# Minibinder replacements against the Paulinella ribonuclease P protein

The target was the ribonuclease P protein component from Paulinella.

Target sequence: MALSARLRLRGSRCFDYLYQNGRIYHGEWIVLRVALERREYLQNGIRNLPTSLFRCSVVVSTKVSKSSVRRNAIRRLLHQYLQEILLRKSIPPLNPGEKRLGHWLLLSLKPGCSDIDPSLLRQDCLSLFTKAELQL

Starting binder: MAGLTPDEAFDYLSEFIVMAREGPTREELRIIKREFRELYRALREELGAEGMAEARETMEIMLDVQRDPEARREMQRFFDRLEAGQ

All structures and binding outcomes here were predicted by a model, and none was measured experimentally.

## Helix 1 and the target's basic surface

The first mutant, E8->T, replaced a binder glutamate that formed a salt bridge with target R76. Its predicted effect was to reduce binding sharply. T8 only grazed target A2, and the lost charge pair was a likely cause.

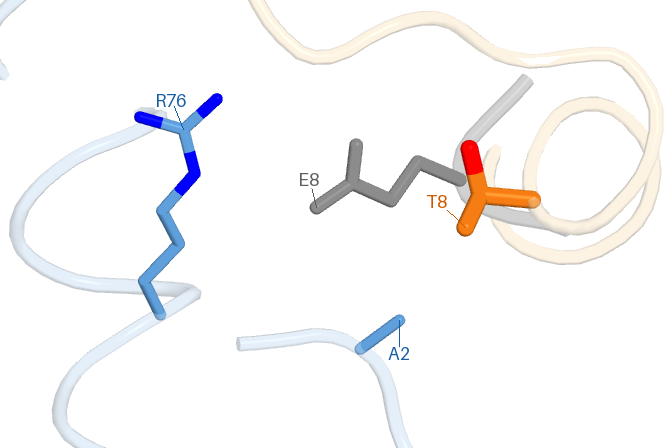
E8->T with target A2 and R76, showing the old side chain in gray, the new in orange and target residues in blue. Here and below, any dashes link polar atoms that lie close in one sampled model; some don't hold up in repeat predictions, and the text doesn't count them.

E15->D shortened a residue that touched target V59, V60 and R75. For predicted binding, this was about neutral. D15 lost the packing against V60 but kept its backbone hydrogen bond and the R75 salt bridge, which apparently sufficed.

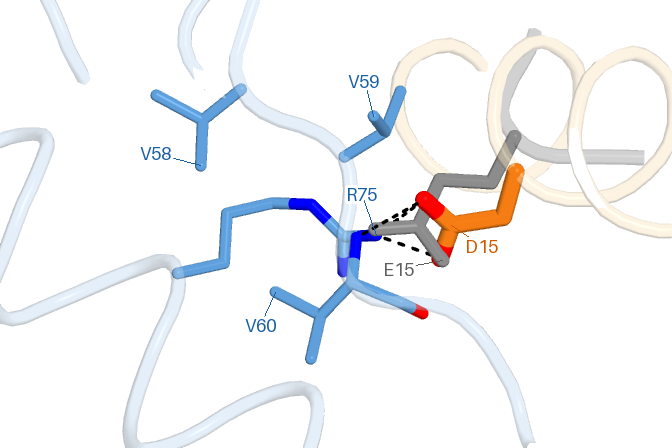
E15->D with target V58, V59, V60 and R75.

E8->R reversed the charge paired with target R76. It yielded a binder predicted to grip less firmly than the parent. Like threonine, arginine lost the bridge and only brushed target A2. The contacts did not explain why it cost less.

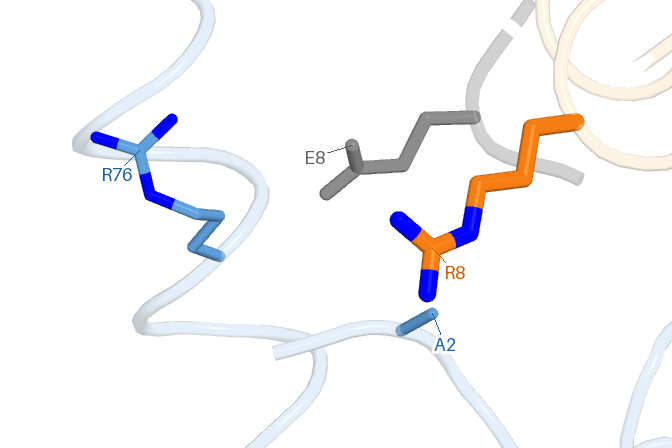
E8->R with target A2 and R76.

E22->K replaced a glutamate that hydrogen-bonded to target S61 and lay against K63. It probably left the binder binding far less tightly, the model indicated. K22 lost both contacts and just reached target Y19, perhaps repelled by K63.

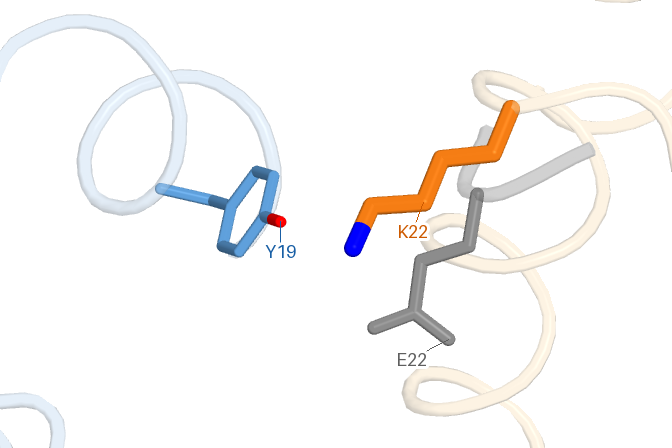
E22->K with target Y19, the old binder laid onto the new pose.

## Helix 1 beside target S12 and F15

S14->L enlarged a small polar residue resting against target F15. With it in the binder, predicted affinity rose. L14 touched both S12 and F15 of the target, probably covering more nonpolar surface. This mutant became the parent.

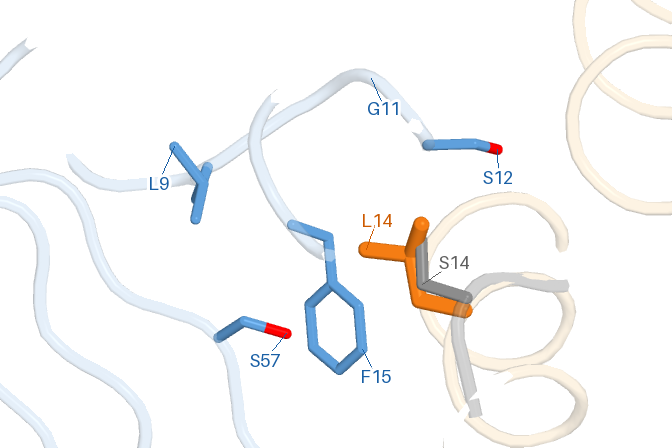
S14->L with target L9, G11, S12, F15 and S57.

The next mutant combined D7->E, F10->Y, Y12->F and L14->M. On the target, D7 had paired with R8 and R10, F10 had touched R10, Y12 had met R75, and L14 had covered S12 and F15. Together, the replacements boosted predicted binding, and all four passed into the new parent.

Y10 added hydrogen bonds to the backbone of target L9 and G11, while F12 spread across target S68, N72 and R75. M14 kept leucine's partners, and E7 traded its salt bridges for a backbone hydrogen bond to target R8. The broader aromatic contacts may have helped, but no replacement was isolated.

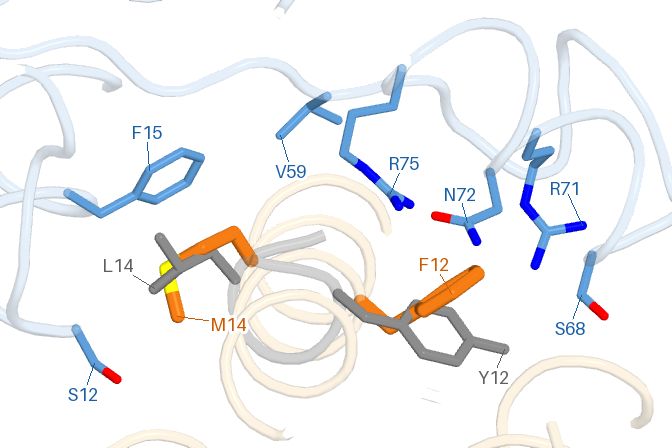
L14->M and Y12->F with target S12, F15, V59, S68, R71, N72 and R75.

## Contacts across the three helices

E15->H, R21->Q, I31->L and I61->M came together. E15 had bridged to target R71 and R75, and R21 to target D16. I31 had touched target T62 and K66, and I61 target S12, R13 and D16. For predicted binding, the set was highly detrimental. The model could not place the binder reliably, possibly because those charge pairs were gone.

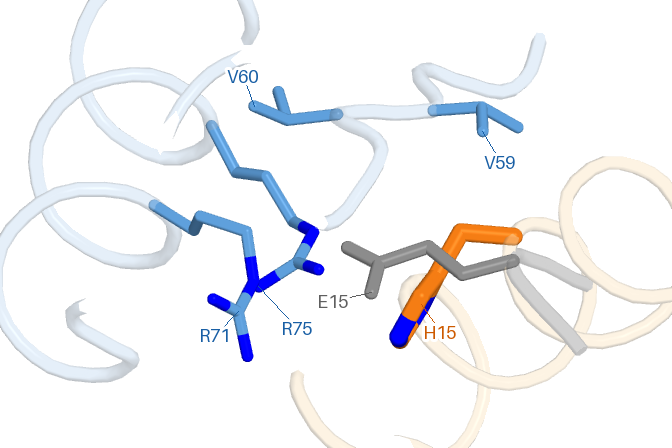
E15->H with target V59, V60, R71 and R75.

M14->D, E15->Q, E28->D and I61->E altered, respectively, contacts with target S12 and F15, R71 and R75, K63, and S12, R13 and D16. They yielded a binder predicted to grip far less firmly than the parent. The pose shifted, D14 paired with target R10, and Q15 hydrogen-bonded to target R75 without the salt bridges. Putting acids at two hydrophobic positions plausibly contributed.

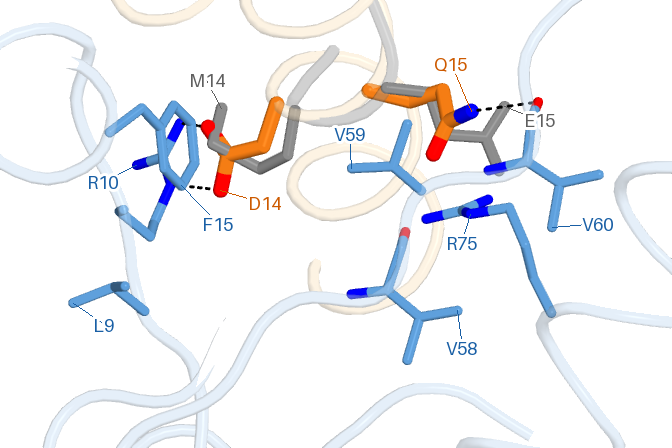
E15->Q and M14->D with target L9, R10, F15, V58, V59, V60 and R75, the old binder laid onto the new pose.

I61->Y put a ring where helix 3 met target S12, R13 and D16. It probably left binding about as tight, by prediction. Y61 reached target F15 and hydrogen-bonded to D16, but losses elsewhere may have offset this. The parent kept isoleucine.

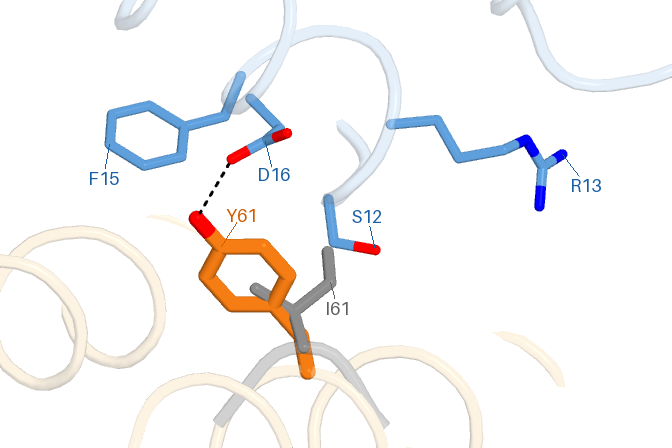
I61->Y with target S12, R13, F15 and D16.

Next came L4->N, E8->Q, E35->N and E57->D. L4 had grazed target N72, E8 and E35 had paired with target R76 and R71, and E57 had touched target R13 and Q43. With these in the binder, predicted affinity fell steeply. No dependable pose emerged, and neutralizing two arginine partners was a plausible cause.

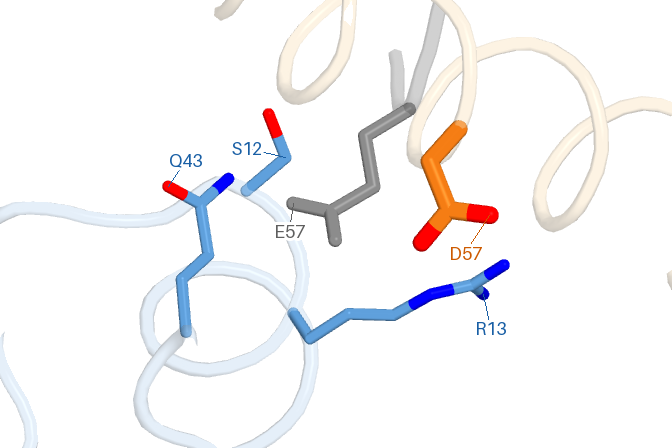
E57->D with target S12, R13 and Q43, the mutant laid onto the parent's pose.

E8->L, I17->L, R21->E and E57->R changed the partners of target R76, of S12 and F15, of D16, Y19 and Q20, and of R13 and Q43, respectively. What they did was greatly reduce predicted binding. The binder's placement was uncertain, though the two reversals could have set like charges against target D16 and R13.

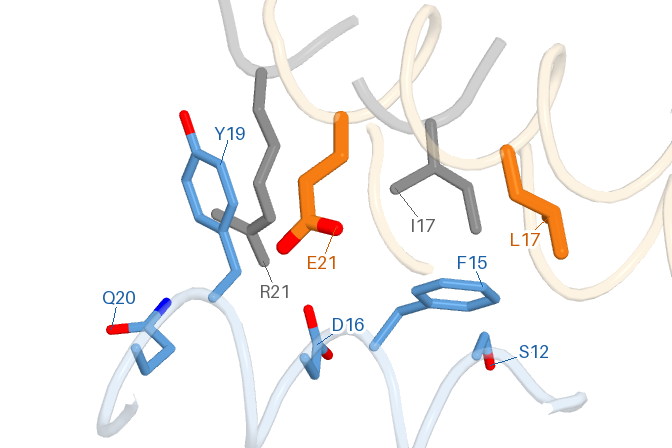
R21->E and I17->L with target S12, F15, D16, Y19 and Q20.

## Helices 2 and 3

E28->D shortened the helix 2 acid that lay against target K63 and paired with it. For predicted binding, this was detrimental. D28 kept the bridge and gained a hydrogen bond to target T62, but lost the packing, suggesting that glutamate's length mattered.

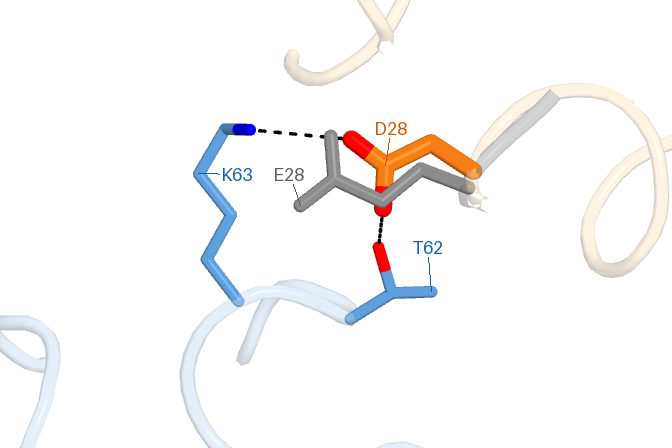
E28->D with target T62 and K63.

M59->A trimmed a helix 3 residue with no consistent target contact. It yielded a binder expected to grip much less firmly than the parent. The model found no reliable arrangement. Interface contacts did not explain this, though methionine may have supported the binder's fold.

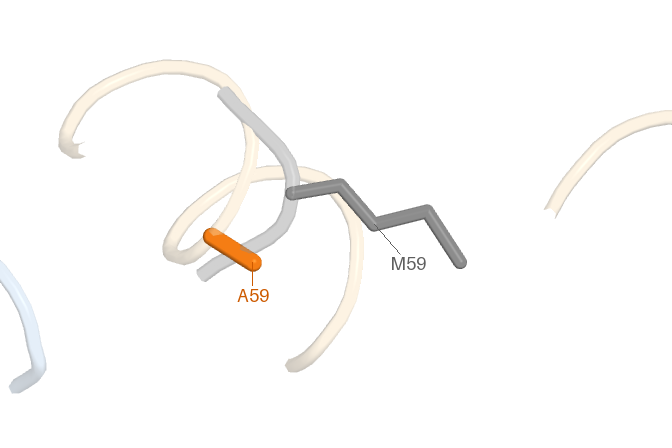
M59->A, the mutant laid onto the parent's pose, with no target residue near enough to draw.

E28->Y gave target K63 an aromatic neighbor in place of its acidic partner. It probably left the binder binding far less tightly in the model. No pose was trustworthy. Both single replacements here suggested a need for glutamate's charge and shape together.

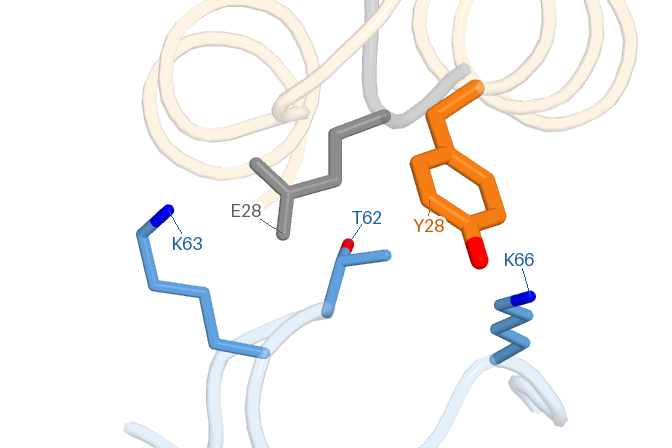
E28->Y with target T62, K63 and K66, the mutant laid onto the parent's pose.

E57->D, now alone, shortened the acid touching target R13 and hydrogen-bonding to Q43. With it in the binder, predicted affinity roughly held. D57 kept both contacts, so it was unlikely to explain the earlier combination's decline by itself. The parent retained E57.

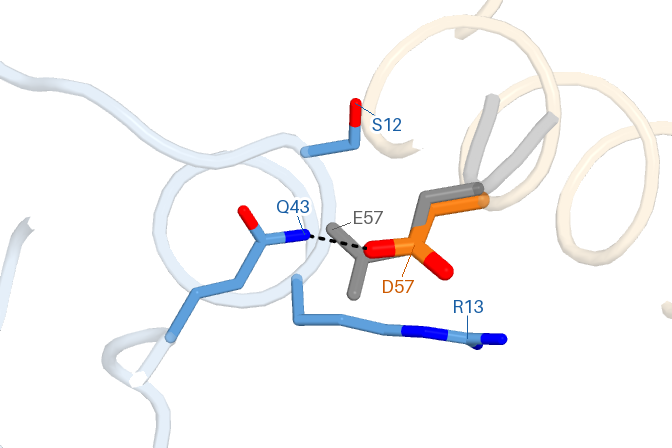
E57->D with target S12, R13 and Q43.

## The start of helix 1 and the flanking helices

E7->L, E8->A, I31->L and E57->S replaced residues touching target R8, R76, T62 and K66, and R13 and Q43, respectively. Their predicted effect was a large reduction in binding. The complex could not be modelled with confidence, perhaps because three acids facing a basic surface had been removed.

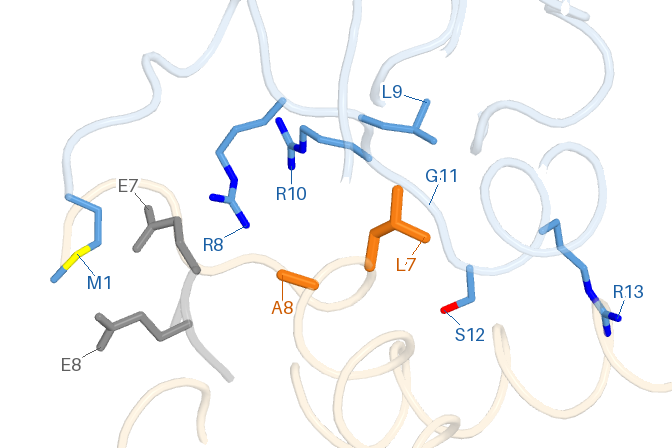
E8->A and E7->L with target M1 and R8 through R13, the mutant laid onto the parent's pose.

Y10->R, F12->Y, R21->L and E35->W followed. Y10 had met target L9 through G11, and F12 target S68, N72 and R75, while R21 and E35 had bridged to target D16 and R71. For predicted binding, the combination was severely detrimental. Without a reliable pose, the lost bridges and a new arginine beside target R10 remained only suspects.

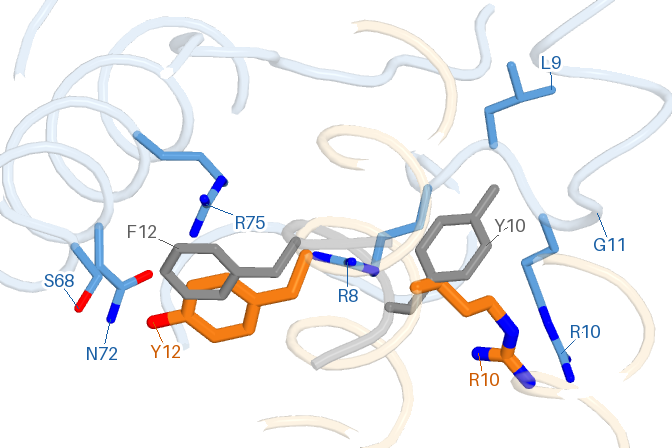
F12->Y and Y10->R with target R8 through G11, S68, N72 and R75, the mutant laid onto the parent's pose.

E8->G, F12->I, E27->T and E35->D altered the partners of target R76, of S68, N72 and R75, of K66, and of R71, respectively. They yielded a binder predicted to grip less firmly than the parent. None of the new residues kept a lasting target contact, probably because these smaller residues fell short.

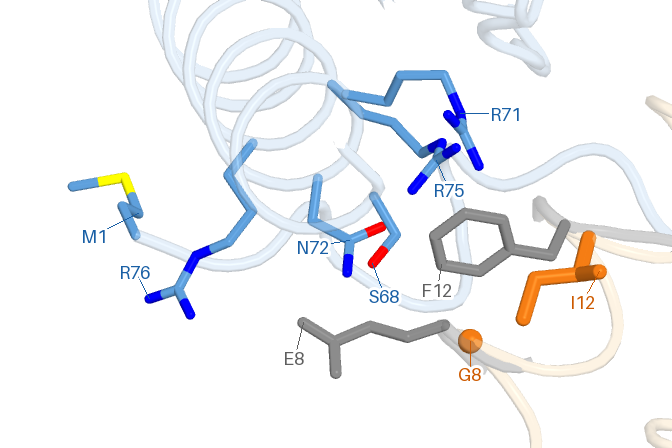
F12->I and E8->G with target M1, S68, R71, N72, R75 and R76.

## The whole interface

The best design carried D7->E, F10->Y, Y12->F and S14->M. It had a confidently modelled interface and was predicted to bind better than the starting binder.

Final binder: MAGLTPEEAYDFLMEFIVMAREGPTREELRIIKREFRELYRALREELGAEGMAEARETMEIMLDVQRDPEARREMQRFFDRLEAGQ

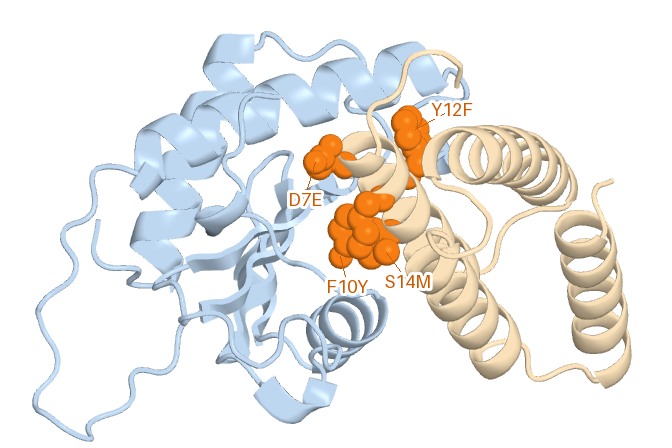
The final complex, with the target pale blue, the binder pale orange and side chains differing from the start as orange spheres.

The predictions favored acids facing this target's basic residues. Binder E8 with target R76, and binder E22 and E28 near target K63, had the clearest support. Binder position 15 accepted either acid opposite target R75, as did position 57 near target R13 and Q43. The bridges from binder R21, E27 and E35 to target D16, K66 and R71 were disturbed only in combinations, so their individual worth remained uncertain.

Among these charges, the predictions favored a large hydrophobic residue at binder position 14, against target S12 and F15, alongside binder I17 and V18. Binder Y10 and F12 were supported only as part of a set, and position 61 tolerated isoleucine or tyrosine. The changes to avoid were removing or reversing the charge at binder E8, reversing it at E22, shortening E28 or making it aromatic, and trimming M59, even though that residue made no steady contact with the target.